Student: A glutamate sits beside leucines and alanines on a helical face of our target, an Hpt domain-containing protein from Desulfovibrio. What suits such a mix of charged and nonpolar surface?

The target sequence, possibly one domain of the protein, is: MSAAVRVDPSLAGILPRYLEICRAESAALLEAALNRDLESTRLLGHRLKGSGASYGLAEISRLGGEAEAASLAGDRARVLALSGELARYLENLDVICGEDACKS

The starting binder, a nanobody of 122 residues, is: QVQLVESGGGSVQPGGSLRLSCVVSGYTFKNALMGWFRQVPGKGLEWVSGIGVKGGPAYYADSVKGRFTISQDNAKNTVYLQMNSLKPEDTAMYYCAALGLLGGGRRGLHYWGKGTQVTVSS

Predicted structure:
Amino acid sequence: MSAAVRVDPSLAGILPRYLEICRAESAALLEAALNRDLESTRLLGHRLKGSGASYGLAEISRLGGEAEAASLAGDRARVLALSGELARYLENLDVICGEDACKS
Amino acid sequence: QVQLVESGGGSVQPGGSLRLSCVVSGYTFKNALMGWFRQVPGKGLEWVSGIGVKGGPAYYADSVKGRFTISQDNAKNTVYLQMNSLKPEDTAMYYCAALGLLGGGRRGLHYWGKGTQVTVSS
């Protein structure tokens, strides 16, 4: 199920690049967790936590914060799950700027 | 267009076995990481297992080690999850996912199947 998320139209020009970065970071989370590198997963989670809300994408900030917390707790399995949740969220995301989809 | 199709789900009694398949079409994943996730309704996604499709290692969540085996057949573009000694807590929708290349050589988890249901009940 995809969910529409409404963002400020002024973000339309930069949002595609931000989302591309988030997709890359979801893969980086998975790879780092598989390699037991929870320092890297903490840093990736922290970045996602700090940036998602600024783009009107609070779910990215929530998942990033949970990934950071799981990393600090040493919970590798949770980080692996969160990488999948973030990736699936991004794949199904439908972003709306006003009445139209945001475009780059 | 890349498609992942899961199959092999079903209902079994505790202690039983099932073999899940994930057939990939529209792309050859010689350099991709494939994985299985599962989800119980009302709960979050759980990572289960992963495999590097070009001779990379197999990975397992602690909850399934010793019971599940991931493998692949490159000639058929298929990844398998052999699930033995199944328990009620393994009941979930199982999703196959593949780490693919984004444009410009970037990586991302953006190929997902629709899922196949596994139910383990006495």
């Amino acid at each position: 199920m995809s969910a529409a998320v409404r963002v400020d139209p002024s973000l339309a020009g930069i949002l595609p690049r931000y989302l591309e970065i988030c997709r890359a970071e979801s893969a980086a989370l998975l790879e780092a967790a598989l390699n037991r590198d929870l320092e890297s997963t903490r840093l990736l989670g922290h970045r996602l936590k700090g940036s998602g809300a600024s783009y009107g994408l609070a779910e990215i900030s929530r998942l990033g914060g949970e990934a950071e917390a799981a990393s600090l707790a040493g919970d590798r399995a949770r980080v692996l799950a969160l990488s999948g949740e973030l990736a699936r969220y991004l794949e199904n995301l439908d972003v709306i700027c006003g009445e139209d989809a945001c475009k780059s | 267009q890349v498609q992942l199709v899961e199959s092999g789900g079903g209902s079994v009694q505790p202690g039983g076995s099932l073999r899940l398949s994930c057939v990939v079409s529209g792309y050859t994943f010689k350099n991709a990481l494939m994985g299985w996730f599962r989800q119980v309704p009302g709960k979050g996604l759980e990572w289960v297992s992963g495999i590097g499709v070009k001779g990379g290692p197999a990975y397992y969540a602690d909850s399934v080690k010793g019971r599940f085996t991931i493998s692949q057949d490159n000639a058929k573009n298929t990844v398998y999850l052999q699930m033995n000694s199944l328990k009620p807590e393994d009941t979930a929708m199982y999703y196959c996912a593949a780490l693919g290349l984004l444009g410009g050589g970037r990586r991302g988890l953006h190929y997902w199947g629709k899922g196949t249901q596994v139910t383990v009940s006495s």

Tutor: That glutamate is the target's Glu31, with each chain numbered sequentially rather than by an antibody scheme. All structures and outcomes here are computational predictions, not experimental measurements. At the start, the binder's Arg107 pairs with Glu31, and its Leu33 and Tyr59 rest against the target's Leu34. Framework residues of the binder cover the target's Leu80, Gly84, Glu85 and Arg88.

Student: The first round is R107Y, in CDR3. How does it fare?

Tutor: It is strongly disfavored by the calculation. Arg107 forms a salt bridge with the target's Glu31, whereas the tyrosine variant cannot be placed on the target with confidence. Losing the positive partner for Glu31 may matter, as may the bulky ring, but such an uncertain model cannot tell us. The starting design remains the running best.

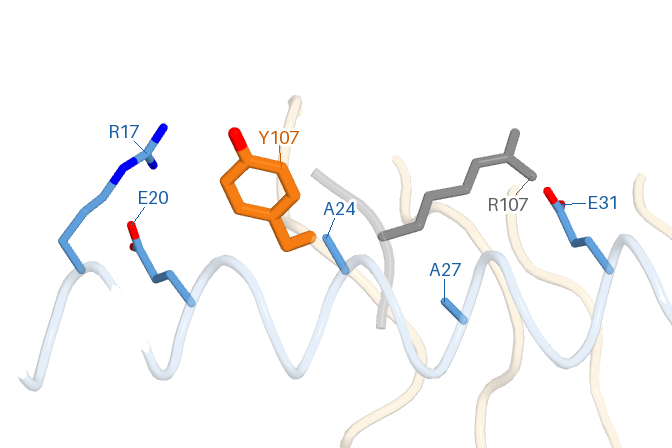
R107Y is shown with the old side chain gray, the new one orange, and target residues, including Glu20, Ala27 and Glu31, blue. Only one of the repeated predictions is pictured each time, with dashes for its possible hydrogen bonds; the text counts only contacts that most of the models share.

Student: What about G52R, in CDR2?

Tutor: That mutation is computed to be favorable. Gly52 has no lasting contact with the target, while arginine reaches Glu31 and forms a salt bridge. The gain probably comes from giving an idle position a long, positive side chain within reach of that carboxylate. G52R is carried forward in the new running best.

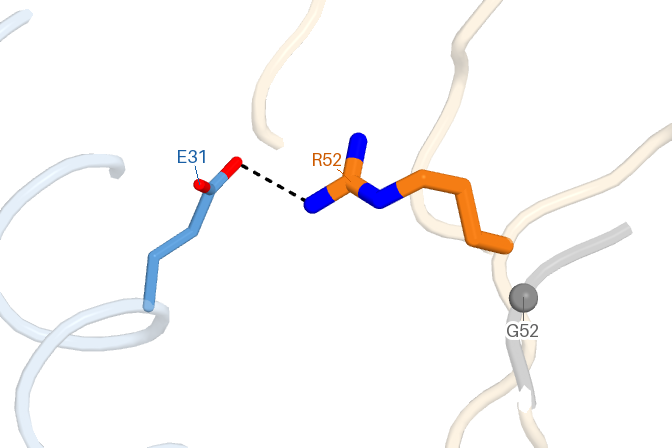
G52R is shown with the target's Glu31.

Student: And G108L, back in CDR3?

Tutor: It is inferior by the score. Glycine and leucine both only graze the target's Arg23 and Ala24, so the larger side chain gains no real packing. The contacts do not explain the drop, though the loop may need glycine's flexibility. Gly108 stays.

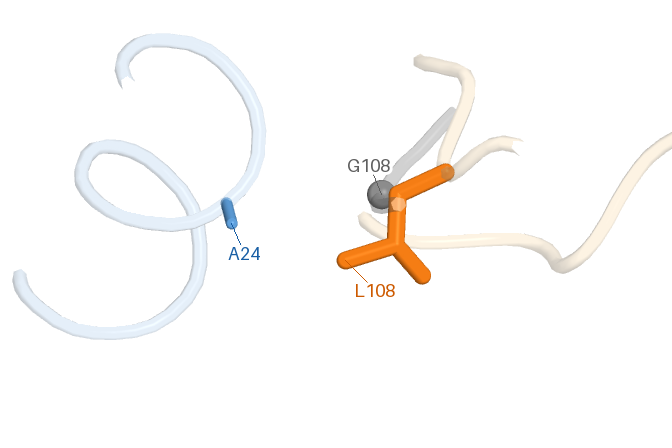
G108L is shown with the target's Ala24.

Student: What does H110Y do, further along that loop?

Tutor: It is predicted to be neutral. His110 hydrogen-bonds to the target's Ser26 and the backbone of Arg23, and lies against Arg23, Ala27 and Ala87. Tyrosine keeps Ala87, meets Leu30 and hydrogen-bonds to Ser83 instead, while the binder's Trp112 loses touch with Ala87. The exchange seems roughly even, and the running best keeps histidine.

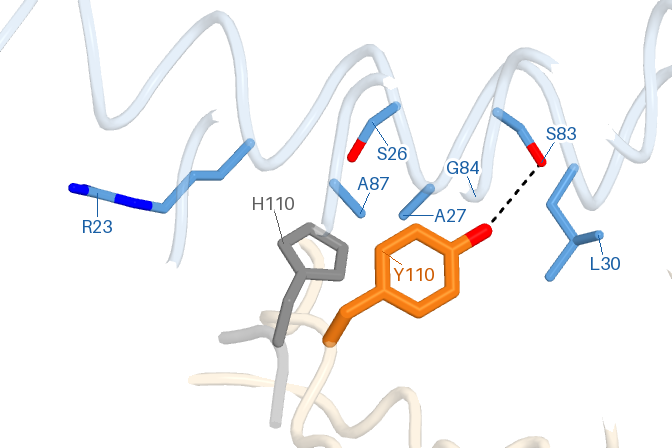
H110Y is shown with target residues including Arg23, Ser26, Leu30, Ser83 and Ala87.

Student: How does Y59T, in CDR2, compare?

Tutor: The calculation disfavors it. Threonine still touches the target's Leu34, as tyrosine does, but the binder's Trp112 loses its contact with Ala87. A short, branched side chain probably covers the leucine less well than a broad ring, and may let the binder settle differently. Tyr59 is retained.

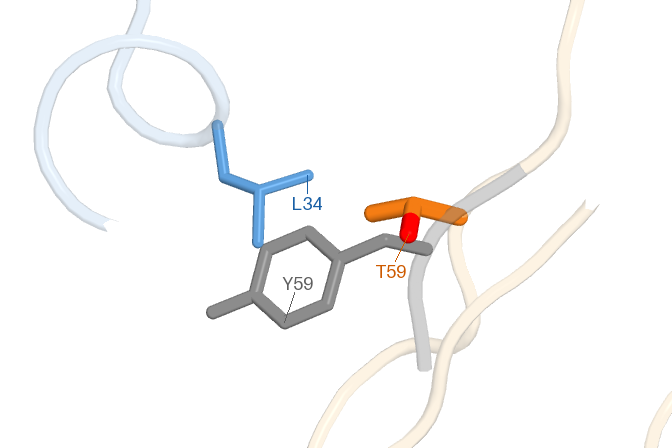
Y59T is shown with the target's Leu34.

Student: What happens with L33Y, in CDR1?

Tutor: It is superior by the score. Tyrosine lies against the target's Leu30 and Leu34, just as leucine does, but the surroundings shift. The binder's Trp47 leaves Leu34 and gains Ala77 and Ala81. Its Lys65 is no longer near the like-charged Arg36 of the target, and its His110 loses the hydrogen bond to the Arg23 backbone.

My inference is that the ring covers the leucines more fully and seats the framework better. L33Y joins G52R in the running best.

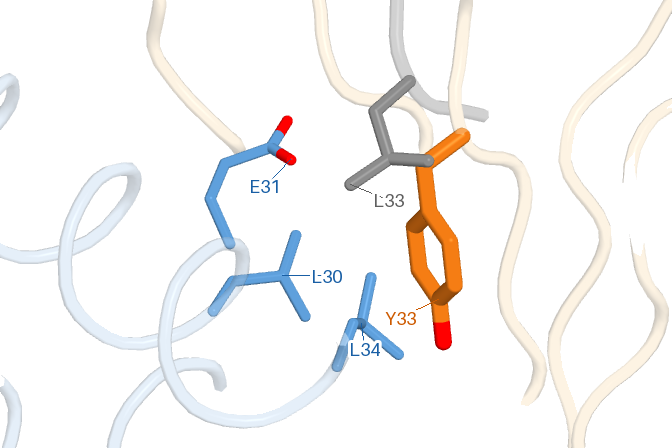
L33Y is shown with the target's Leu30, Glu31 and Leu34.

Student: Where does R107K leave us?

Tutor: About level, since it is predicted to be neutral. Arginine's salt bridge to the target's Glu31 disappears, and lysine merely brushes Arg23. That bridge therefore looks dispensable here, perhaps because the binder's Arg52 now also pairs with Glu31. Lysine preserves the charge and flexibility that tyrosine lacks, but the two are compared in different backgrounds, so the reason for their difference is uncertain. Arg107 stays.

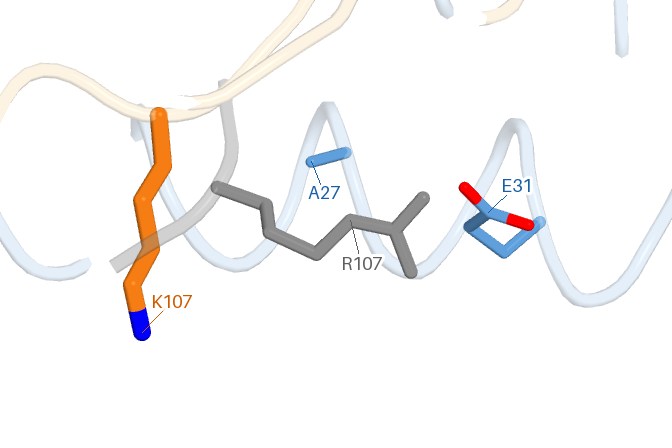
R107K is shown with the target's Ala27 and Glu31.

Student: And K30S, in the binder's CDR1?

Tutor: The calculation is indifferent to it. Neither lysine nor serine has a persistent contact with the target. Elsewhere, the binder's Leu109 gains the target's Ala87, and its Lys65 comes near Arg36 again. Position 30 appears to lie outside the interface, and the mutation is not kept.

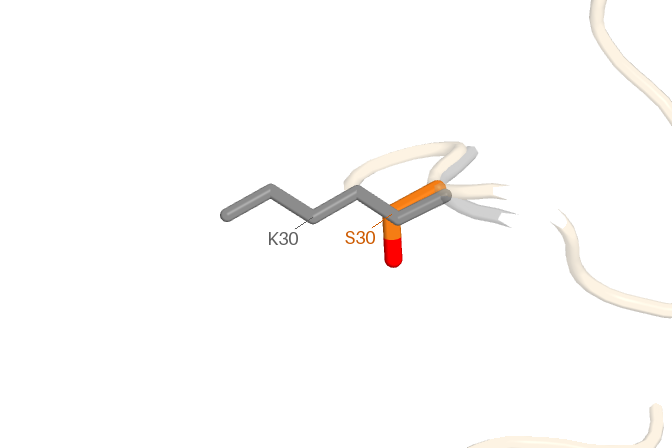
K30S is shown with no target residue close enough to be drawn.

Student: What is the verdict on L109E, in CDR3?

Tutor: It is predicted to be deleterious. Leu109 rests against the target's Leu30, whereas glutamate finds no stable partner. A carboxylate is costly to bury beside nonpolar residues, and the target's nearby glutamates might also repel it. Leu109 remains.

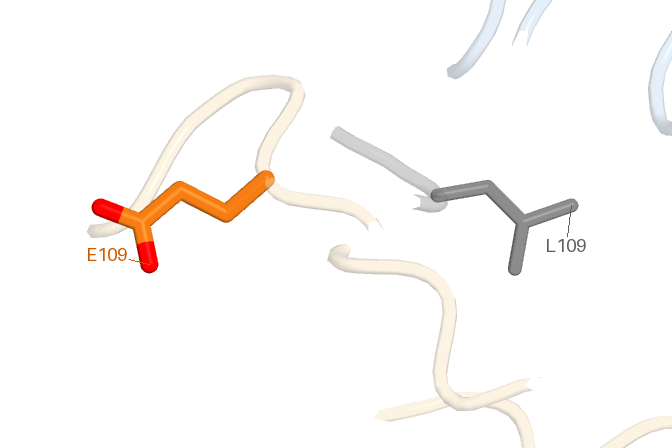
L109E is shown with the old binder laid onto the new pose and no target residue near enough to draw.

Student: How does Y59L turn out?

Tutor: It is computed to be highly unfavorable. Tyrosine's contact with the target's Leu34 gives way to one between the new leucine and Arg76. The binder's Leu45 also loses its backbone hydrogen bond to Glu85, so the disturbance reaches the framework. Taken with threonine, this suggests that position 59 needs the size or shape of the ring, and that being hydrophobic is not enough. The running best is unchanged.

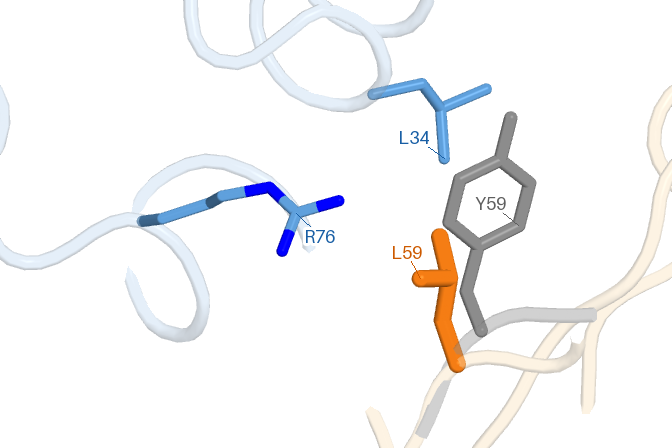
Y59L is shown with the target's Leu34 and Arg76.

Student: What about L109F?

Tutor: By the score it is neither superior nor inferior. Phenylalanine gives up leucine's contact with the target's Leu30 and forms no durable replacement, although the binder's Leu101 now meets Ala24. Since glutamate loses the same contact and fares worse, its charge looks a likelier cause than the missing packing. We keep leucine.

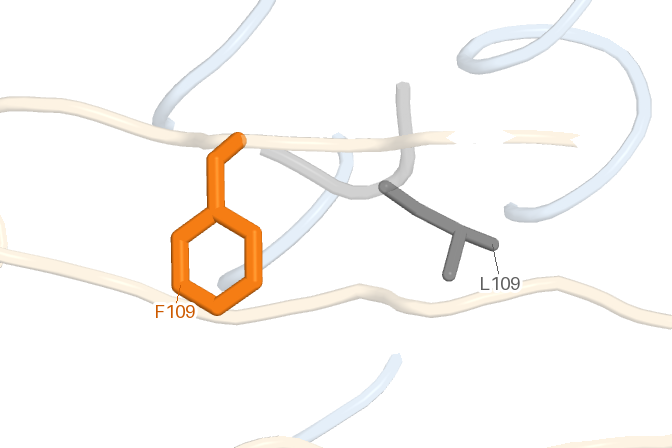
L109F is shown with the old binder laid onto the new pose and no target residue within drawing range.

Student: And L109H?

Tutor: That is predicted to be neutral too. In place of the target's Leu30, histidine lies against Arg23 and Glu91 and hydrogen-bonds to the latter. The binder's His110 gains backbone hydrogen bonds involving the same residues, but its Trp47 loses Ala77 and Ala81. New polar contacts apparently offset lost framework packing, and the mutation is not adopted.

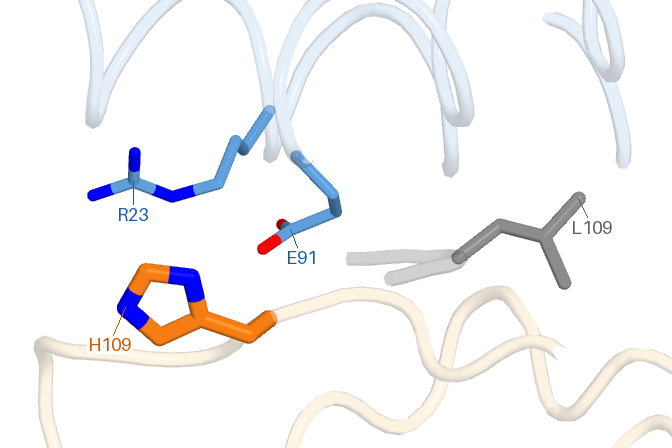
L109H is shown with the target's Arg23 and Glu91, the old binder laid onto the new pose.

Student: What does L99M do, near the start of CDR3?

Tutor: It is computed to make little difference. In the running best, Leu99 only skims the target's Ala27 and Glu31, while the flexible methionine settles against Leu30 and Ala87. That is a sensible nonpolar match, and the contacts do not reveal why it earns nothing. Leu99 stays.

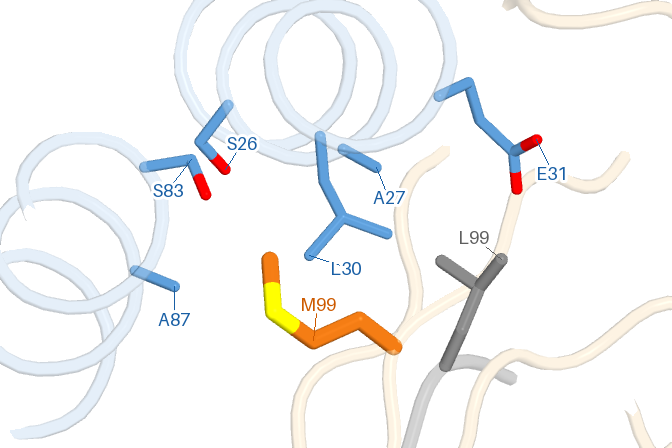
L99M is shown with target residues including Ala27, Leu30, Glu31 and Ala87.

Student: How about L99T?

Tutor: The calculation neither favors nor disfavors it. Leucine's slight contact with the target's Ala27 and Glu31 becomes an equally slight one with Leu30. With both a longer side chain and a smaller, polar one tolerated, position 99 seems to contribute little. The running best stands.

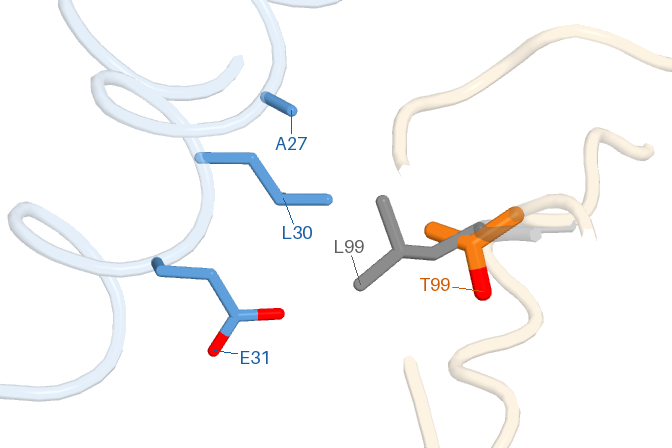
L99T is shown with the target's Ala27, Leu30 and Glu31.

Student: What comes of L109I?

Tutor: It is level with the running best by the score. Isoleucine keeps the target's Leu30 and adds Ala27, Ser83 and Ala87. The binder's Leu99 and Leu102 also settle against Ala27 and Arg23, respectively, but its Arg106 approaches the target's positive Arg17. That repulsion might cancel the extra packing, or the packing may simply be worth little. Leucine is retained.

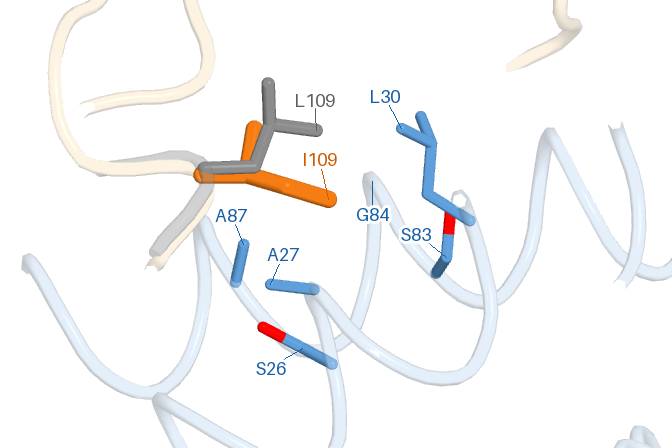
L109I is shown with target residues including Ala27, Leu30, Ser83 and Ala87.

Student: And R106Y, also in CDR3?

Tutor: Its predicted effect is neutral. Arginine's salt bridge with the target's Glu20 is replaced by glancing contacts with Ala24, Ala27 and Glu31. The binder's Lys65 and Arg107 also come near the like charges of Arg36 and Arg23, respectively. The contacts alone would suggest a loss, so the Glu20 bridge is probably a minor contributor. Arg106 stays.

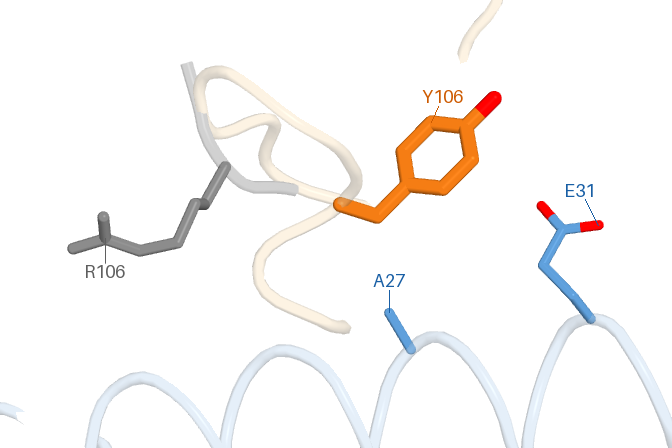
R106Y is shown with the target's Ala27 and Glu31, the old binder laid onto the new pose.

Student: Which design comes out best overall?

Tutor: The one carrying G52R/L33Y. It is far superior to the start by the score, and its interface is modelled with confidence.

Its sequence is: QVQLVESGGGSVQPGGSLRLSCVVSGYTFKNAYMGWFRQVPGKGLEWVSGIRVKGGPAYYADSVKGRFTISQDNAKNTVYLQMNSLKPEDTAMYYCAALGLLGGGRRGLHYWGKGTQVTVSS

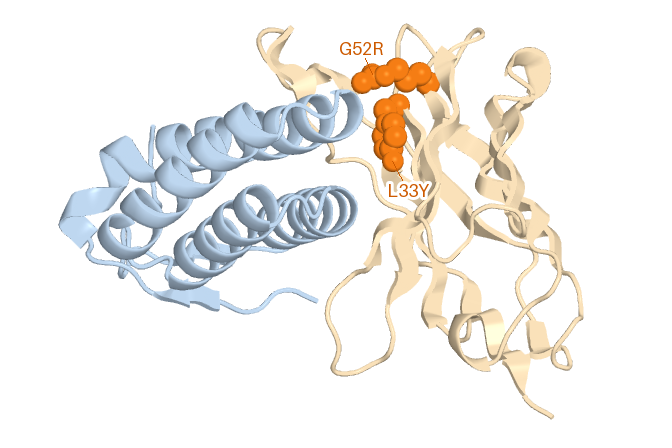
The final complex is shown with the target pale blue, the binder pale orange, and the side chains that differ from the start as orange spheres.

Student: So what does this target want from a binder?

Tutor: The predictions favor a positive partner for the target's Glu31, supplied by the binder's Arg52, and aromatic cover for its leucines, with Tyr33 on Leu30 and Leu34 and Tyr59 on Leu34.

The modelled interface also rests on the binder's framework, although no round mutates it. Trp47 covers the target's Ala77, Leu80 and Ala81. Phe37, Leu45 and Trp112 gather around Gly84, and Gln39 hydrogen-bonds to Arg88.

In CDR3, the predictions favor keeping glycine at 108 and a flexible, positive side chain at 107. Positions 99, 106, 109 and 110 tolerate some variety, but added contacts there bring no computed gain. The changes to avoid are threonine or leucine at 59, tyrosine at 107, leucine at 108 and a negative charge at 109.